# Shaping a nanobody against the putative HNH nuclease YajD

A glutamate on one helix of the target, the putative HNH nuclease YajD from Bacteroidales, puts a negative charge in a site rich in neutral polar side chains. Nearby loops and helices add hydrophobic residues and further charges.

Target sequence: MKARNKQYTELLNCTRWRNLRNTYLVSQPLCERCLQQGKTTPATEVHHIQPLENYINTPERMKALAYDPSNLQALCHACHVQVHIELKSKSKKATKERNKQLTELFVKKFFT

Starting nanobody (VHH): EVQLVESGGGLVQAGGSLRLSCVASGITDIRNTMAWYRQPPGNERDWVATIRLYGAAYADSVKGRFTVSRDNAKNTLYLQMNSLEPEDTATYYCWDLQNEIWGQGTLVTVSS

Folding the sequences together gives this model.
């Protein structure tokens, strides 16, 4: 068991998370990705839109995003698996894009 | 410069209605996942509503009374609040999940 994963695991292995997850699924009972495709499929899982793994080095932000309802998405199992596959294959591209966006924000701030 | 600017707060009688606005500028794109939060006097900030590309989600306490929407041409997020109750008294904040930016807040006071 890795030390970084311990903080992540503790945030999601507690009563606060279980209550939030269950309440959110009652509020959003259908898979949100399937709905976008015109399908009605029950949601059974909750995904963090901003992945918590990207915030291991900033634990206070990781905790805030873990329990932030605006950072939640209700998914069926198949869509949740697909989202994780997509995130894994896009991690290198996303890093390059974030660096590009940060550069553009810097230019806008100081040269406009 | 990145900013979210809320407006439309004020004093209203119980049973009344208000419409809040949140104008986004800079890197904030209203098509991002956007949310409304509120902070009642002396309490923690509570989630109210989220709007995504495909739809919206609401806290149980506001379902059926509040509606979140957006106008992409004006880069503006709205919160229509109907059937207001004294418990809705709070400072209301706009939140951009992707950029992790808060607005300044607009105060709503509901008198009985």
């Amino acid at each position: 068991m890795k030390a970084r994963n311990k903080q992540y695991t503790e945030l999601l292995n507690c009563t606060r998370w279980r209550n939030l997850r269950n309440t959110y699924l009652v509020s959003q009972p259908l898979c949100e990705r399937c709905l976008q495709q015109g399908k009605t499929t029950p949601a059974t899982e909750v995904h963090h839109i901003q992945p918590l793994e990207n915030y291991i080095n900033t634990p206070e932000r990781m905790k805030a995003l873990a329990y932030d309802p605006s950072n939640l998405q209700a998914l069926c199992h198949a869509c949740h698996v697909q989202v994780h596959i997509e995130l894994k294959s896009k991690s290198k591209k996303a890093t390059k894009e974030r660096n590009k966006q940060l550069t553009e924000l810097f230019v806008k701030k100081f040269f406009t | 410069e990145v900013q979210l600017v809320e407006s439309g707060g004020g004093l209203v009688q119980a049973g009344g209605s208000l419409r809040l606005s949140c104008v986004a500028s800079g890197i904030t794109d209203i098509r991002n996942t956007m949310a409304w939060y509120r902070q009642p006097p002396g309490n923690e900030r509570d989630w109210v509503a989220t709007i995504r590309l495909y739809g919206a989600a609401y806290a149980d306490s506001v379902k059926g009374r509040f509606t979140v929407s957006r106008d992409n041409a004006k880069n503006t997020l709205y919160l229509q609040m109907n059937s207001l109750e004294p418990e809705d008294t709070a400072t209301y904040y706009c939140w951009d999940l992707q950029n992790e930016i808060w607005g300044q807040g607009t105060l709503v006071t509901v008198s009985s």

Every effect described here comes from comparing predicted interfaces, so structures and outcomes alike are computed rather than measured. Numbering is sequential along each chain and follows no antibody scheme. Each round mutates the running best.

## The CDR2 edge

Round 1 makes Y54G in CDR2. The starting design has no reliable placement on the target, so its Tyr54 has no assignable contacts. The result is a predicted gain, and Y54G is carried forward. Gly54 only grazes target Glu32 and Gln36, which suggests that removing the ring, or freeing the backbone, lets the loop settle.

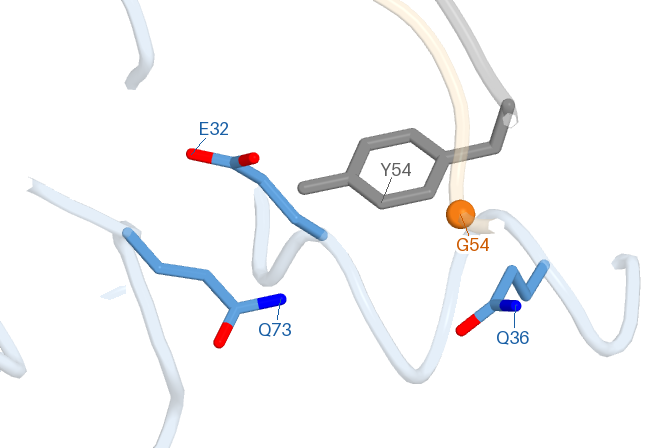
Y54G beside target Glu32, Gln36 and Gln73, with the old side chain in gray, the new in orange and the target's residues in blue. Each close-up shows one of several predicted models, with close polar atoms joined by dashes; the description keeps to bonds found in a majority of the models.

## Around target Ile49 and Gln50

Round 2 tries Q98L in CDR3, where the glutamine brushes target Ile49 and Gln50. The variant ranks lower and is dropped. Its placement is uncertain, but a nonpolar side chain may be a poor match for this partly polar edge.

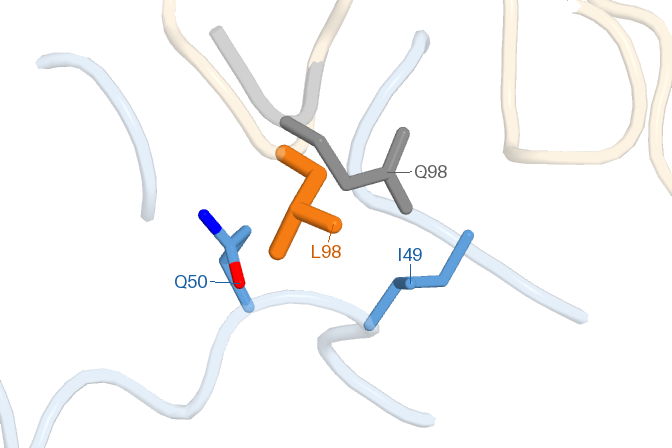
Q98L beside target Ile49 and Gln50.

Round 3 combines T33L, A57N and Q98T. Binder Thr33 lightly touches target Ile49 and Ser70, Ala57 rests on target Gln28, and Gln98 skims target Ile49 and Gln50. A large predicted loss follows, and the set is discarded. No dependable complex emerges, and the blame cannot be assigned to one mutation.

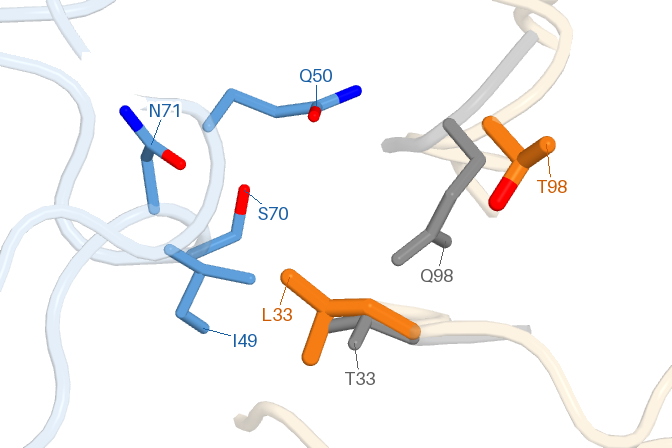
T33L and Q98T with target Ile49, Gln50, Ser70 and Asn71.

## CDR2 against target Gln28 and Glu32

Round 4 makes A57Q, lengthening the side chain that lies against target Gln28. Predicted binding is much weaker, so alanine stays. The variant has no settled position, perhaps because the loop, with its present neighbours, cannot accommodate glutamine.

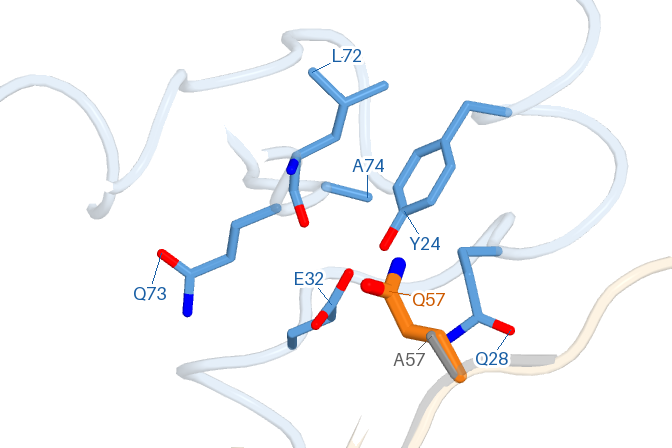
A57Q near target Tyr24, Gln28 and Glu32.

Round 5 tests R52L. Binder Arg52 forms a salt bridge with target Glu32, lies against Ile49 and Gln73, and hydrogen-bonds to the backbone of Leu72. The mutation is predicted to be severely damaging and is rejected. The docking becomes unreliable, plausibly because leucine supplies neither the positive charge nor the side-chain hydrogen bond.

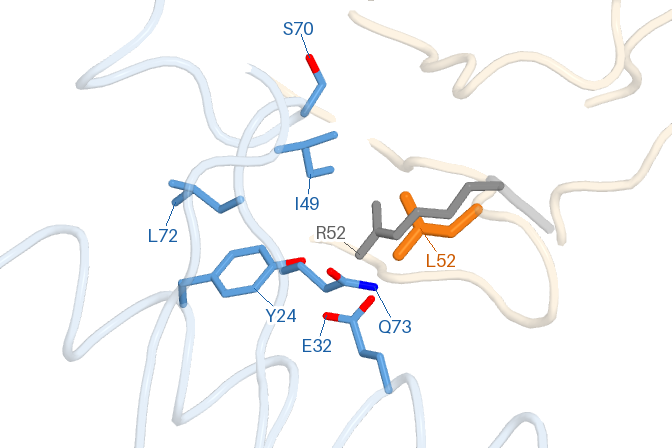
R52L among target Glu32, Ile49, Leu72 and Gln73.

Round 6 introduces Y58E at a tyrosine in glancing contact with target Ser27 and Gln28. This is predicted to impair binding, and tyrosine is retained. The variant cannot be placed with confidence, an effect that such slight contacts do not explain.

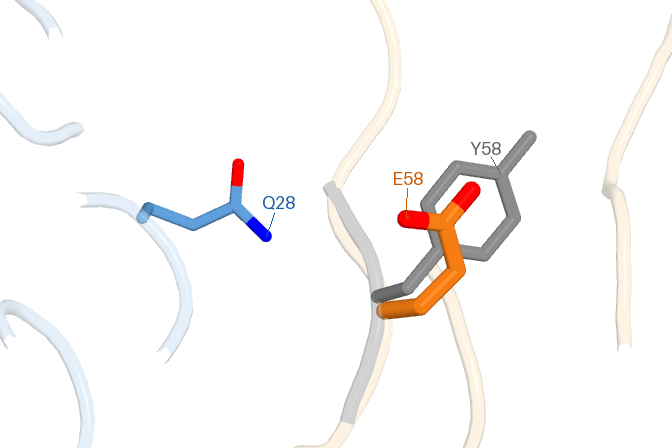
Y58E beside target Gln28.

## CDR3 near target Arg61, with the CDR2 loop

Round 7 makes E100Y, replacing a CDR3 glutamate that pairs with the charge of target Arg61. The design ranks lower and is set aside. It has no clear binding mode, and a rigid aromatic ring may fit too poorly to make up for the salt bridge.

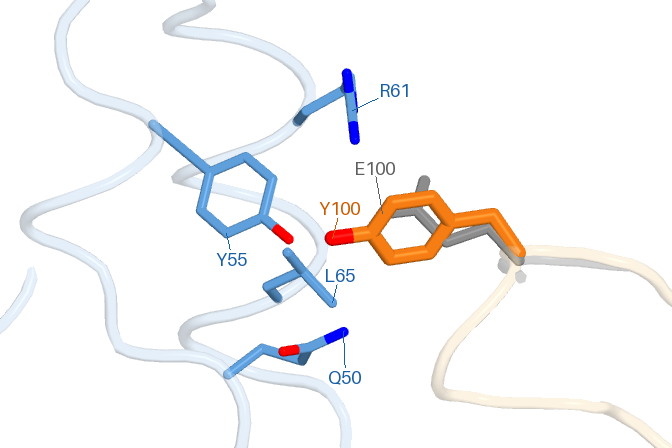
E100Y with target Gln50, Tyr55, Arg61 and Leu65.

Round 8 brings together G55Y, A57Q and E100L. Binder Gly55 has no consistent partner, Ala57 meets target Gln28, and Glu100 has its salt bridge to target Arg61. The trio is predicted to improve binding and joins the running best.

The binder's new Tyr55 leans on target Glu32, and Gln57 lies against target Tyr24 and hydrogen-bonds to it. Leu100 nestles among the target's own Tyr55, Arg61 and Leu65. Elsewhere, binder Arg52 gains a hydrogen bond to the backbone of target Ser70, and the Gln98 backbone gains one to target Gln50. Framework Tyr37 and Trp47 lose their packing against target Ser70, and Trp47 also leaves target Tyr24.

No single mutation can take the credit. However, A57Q was a large predicted loss on its own, so its effect appears to depend on the residues that accompany it.

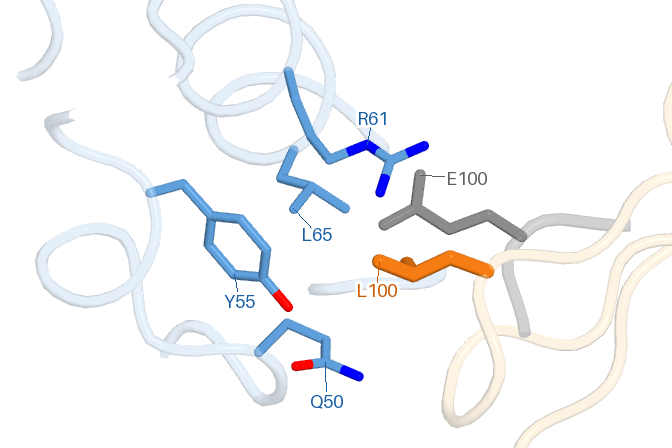
E100L with target Gln50, Tyr55, Arg61 and Leu65.

Round 9 tries L100V, shortening the side chain that spans target Tyr55, Arg61 and Leu65. Predicted binding is weaker, and leucine remains. Valine still meets Arg61 and Leu65 but misses the target's Tyr55, so reach probably matters here.

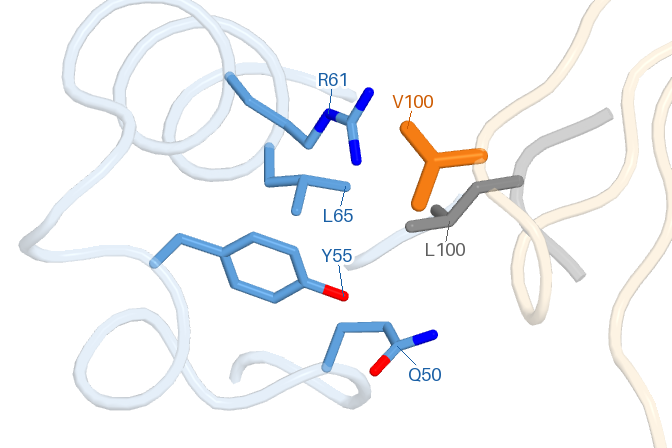
L100V near target Tyr55, Arg61 and Leu65.

## CDR2 and CDR3 around target Ile49 and Ser70

Round 10 makes L97S. Binder Leu97 sits against target Ile49, Gln50 and Asn71, and its backbone hydrogen-bonds to Gln50. The outcome is a large predicted loss, and the mutation is dropped. The complex is no longer well defined, probably because small, polar serine cannot replace the hydrophobic packing.

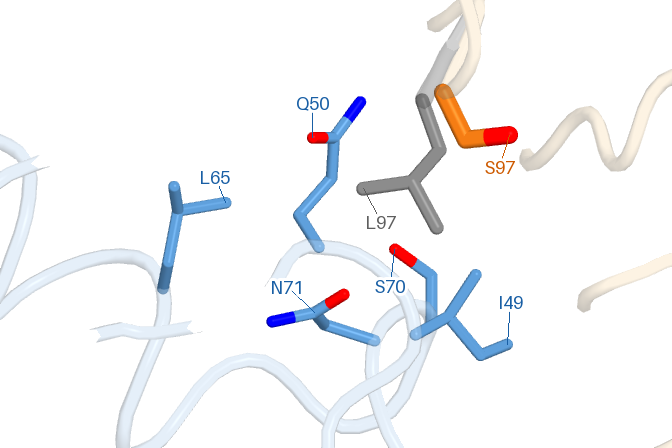
L97S with target Ile49, Gln50 and Asn71.

Round 11 tests R52W. The arginine now pairs with target Glu32, rests on Ile49 and bonds to the backbones of Ser70 and Leu72. Tryptophan ranks far lower and is not kept. The variant lacks a trustworthy placement, suggesting that bulk is no substitute for a flexible, charged hydrogen-bond donor.

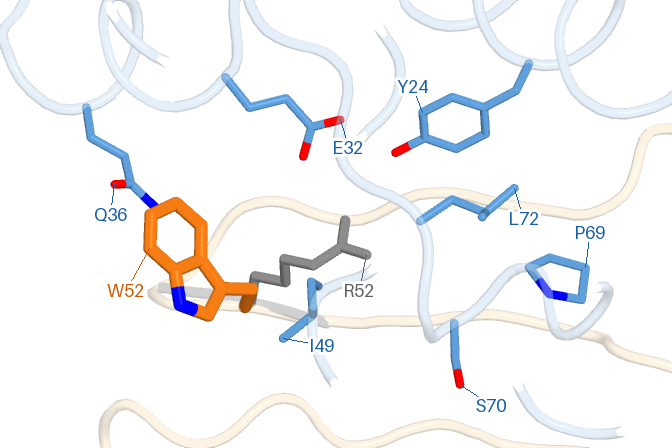
R52W among target Glu32, Ile49, Ser70 and Leu72.

Round 12 combines Y55P, W95T and L100I. Binder Tyr55 covers target Glu32, Trp95 hydrogen-bonds to target Ser70, and Leu100 contacts target Tyr55, Arg61 and Leu65. The set is predicted to impair binding greatly and is rejected. No new contacts can be read reliably. Proline restricts the backbone, threonine removes a large ring and isoleucine shifts a branch, and any of these could contribute.

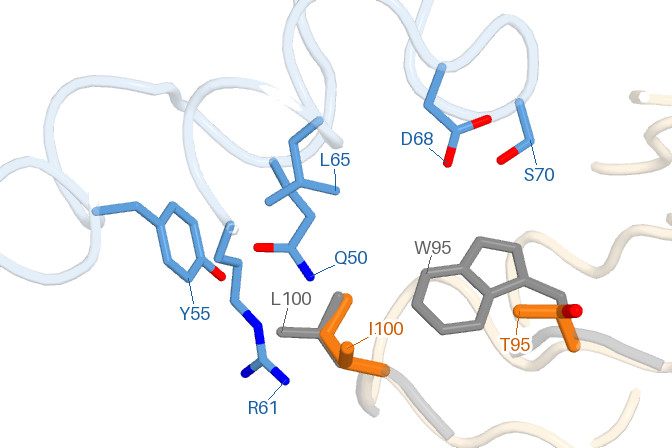
L100I and W95T with target Tyr55, Arg61, Leu65, Asp68 and Ser70.

Round 13 makes R52S at the arginine linking target Glu32, Ile49 and the Ser70 and Leu72 backbones. Predicted binding is far weaker, so arginine stays. Again no firm arrangement emerges. Aliphatic, aromatic and small polar replacements all fare alike, which points to arginine's combination of charge, length and hydrogen bonding.

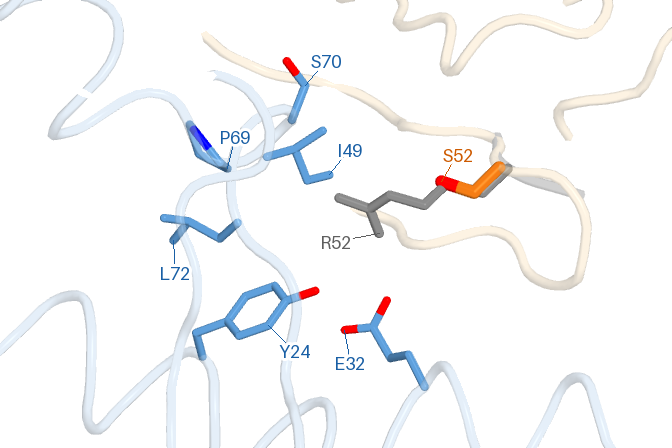
R52S among target Glu32, Ile49, Ser70 and Leu72.

## The rim of the interface

Round 14 introduces A56T at a CDR2 position with no persistent target contact. It is predicted to be advantageous and is carried forward. Thr56 has no regular partner either, but binder Tyr55 gains a hydrogen bond to target Tyr24, while Arg52 loses its bond to the target's Ser70 backbone. The benefit may be indirect, through the shape of the loop.

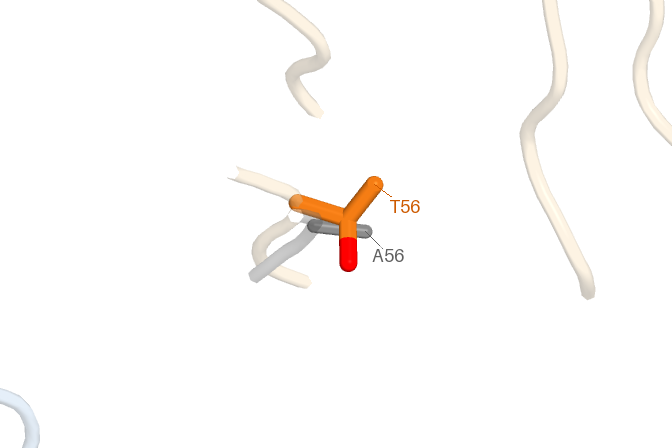
A56T, with no target residue near enough to draw.

Round 15 groups R31N, Y55F and L100E. Binder Arg31 has no stable contact, Tyr55 bonds to target Tyr24 and lies over Gln28 and Glu32, and Leu100 meets target Tyr55, Arg61 and Leu65. The combination is predicted to be tolerated, ranking about level, and the running best is unchanged.

Asn31 has no steady partner, and Phe55 keeps the packing without the hydrogen bond. Glu100 restores the salt bridge to target Arg61 and both touches and hydrogen-bonds to target Tyr55. A level result can hide effects that cancel.

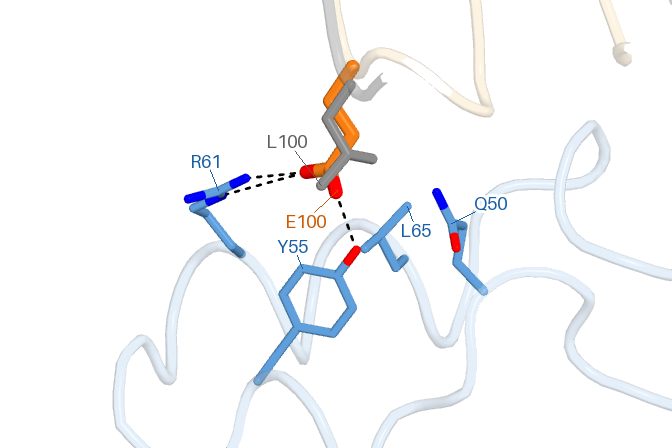
L100E with target Gln50, Tyr55, Arg61 and Leu65.

Round 16 makes R31N alone, at the CDR1 arginine that holds no lasting contact. The variant ranks higher and becomes the running best. Asn31 also stays unengaged, and binder Tyr37 loses a hydrogen bond to target Ser70, so the contacts do not explain the gain. By inference, Y55F and L100E together offset it in the previous round.

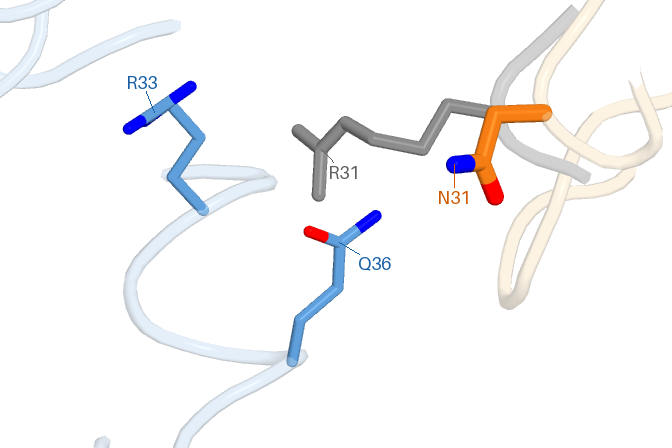
R31N near target Arg33 and Gln36.

## Contacts across the CDR loops

Round 17 combines A35Q, Q57N and L97T. Binder Ala35 just reaches target Ser70, while Gln57 hydrogen-bonds to target Ser27 and Gln28 and rests on the latter. Leu97 lies against target Ile49, Gln50 and Asn71, with its backbone bonded to Gln50. The predicted loss is large, and none of the three is kept. The placement is uncertain; crowding at position 35, shorter reach at 57 and reduced packing at 97 are all possible causes.

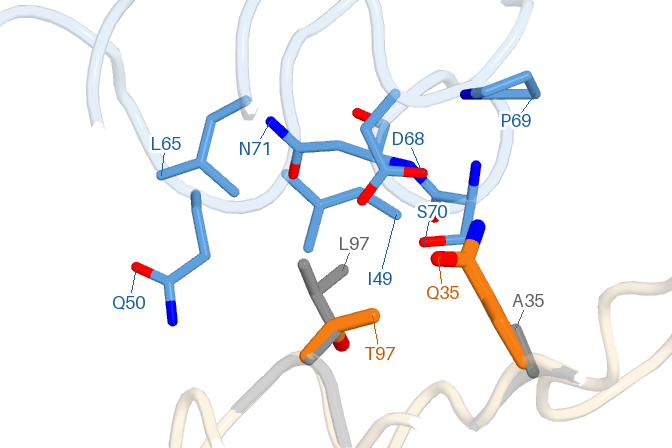
L97T and A35Q with target Ile49, Gln50, Ser70 and Asn71.

Round 18 tries L100F, where leucine now contacts target Gln50, Tyr55 and Arg61. The mutation is predicted to be damaging, and leucine is retained. Phenylalanine touches Arg61 and Leu65 but gives up Gln50 and Tyr55, suggesting that a flat ring fits this patch less well than a branched chain.

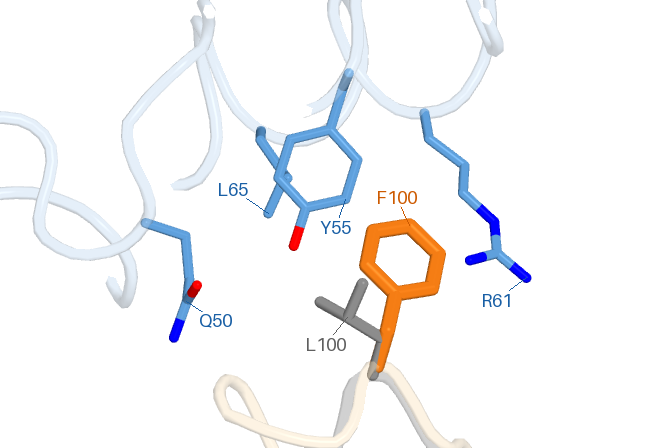
L100F with target Gln50, Tyr55, Arg61 and Leu65.

## The whole interface

The best design overall comes from round 16. It carries R31N, Y54G, G55Y, A56T, A57Q and E100L, ranks far higher than the start, and has a confidently predicted interface.

Final sequence: EVQLVESGGGLVQAGGSLRLSCVASGITDINNTMAWYRQPPGNERDWVATIRLGYTQYADSVKGRFTVSRDNAKNTLYLQMNSLEPEDTATYYCWDLQNLIWGQGTLVTVSS

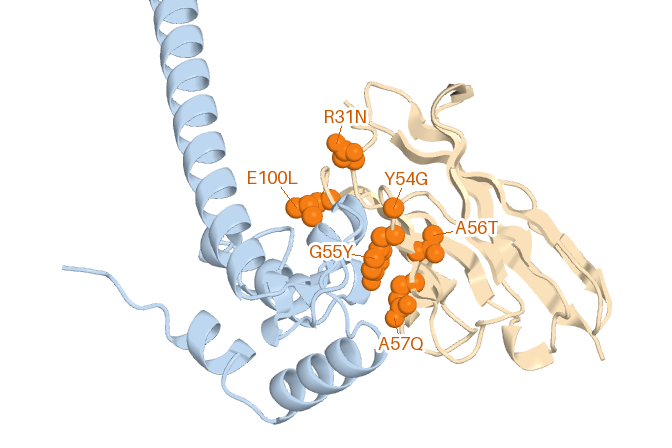
The final complex, with the target in pale blue, the binder in pale orange and the side chains that differ from the start as orange spheres.

The predictions favor two anchors on the binder: arginine at 52, reaching target Glu32 and the Leu72 backbone, and hydrophobic leucine at 97, against target Ile49, Gln50 and Asn71. At binder position 100 they prefer leucine to valine or phenylalanine beside target Tyr55 and Arg61, although glutamate is tolerated in one combination.

In CDR2 they favor glycine at 54 and threonine at 56, probably for loop shape. Tyrosine at 55 and glutamine at 57 supply packing and hydrogen bonds around target Tyr24, Ser27 and Gln28, though neither is shown to help alone. Asparagine at binder position 31 is favored for no evident reason. Binder Trp95 and Tyr37 hydrogen-bond to target Asp68, and Trp95 also to Ser70, but neither is tested singly.

The predictions argue most strongly against replacing binder Arg52, putting a small polar residue at 97, or introducing Gln57 without its accompanying mutations. They also disfavor aromatic rings at 100, leucine at 98 and glutamate at 58.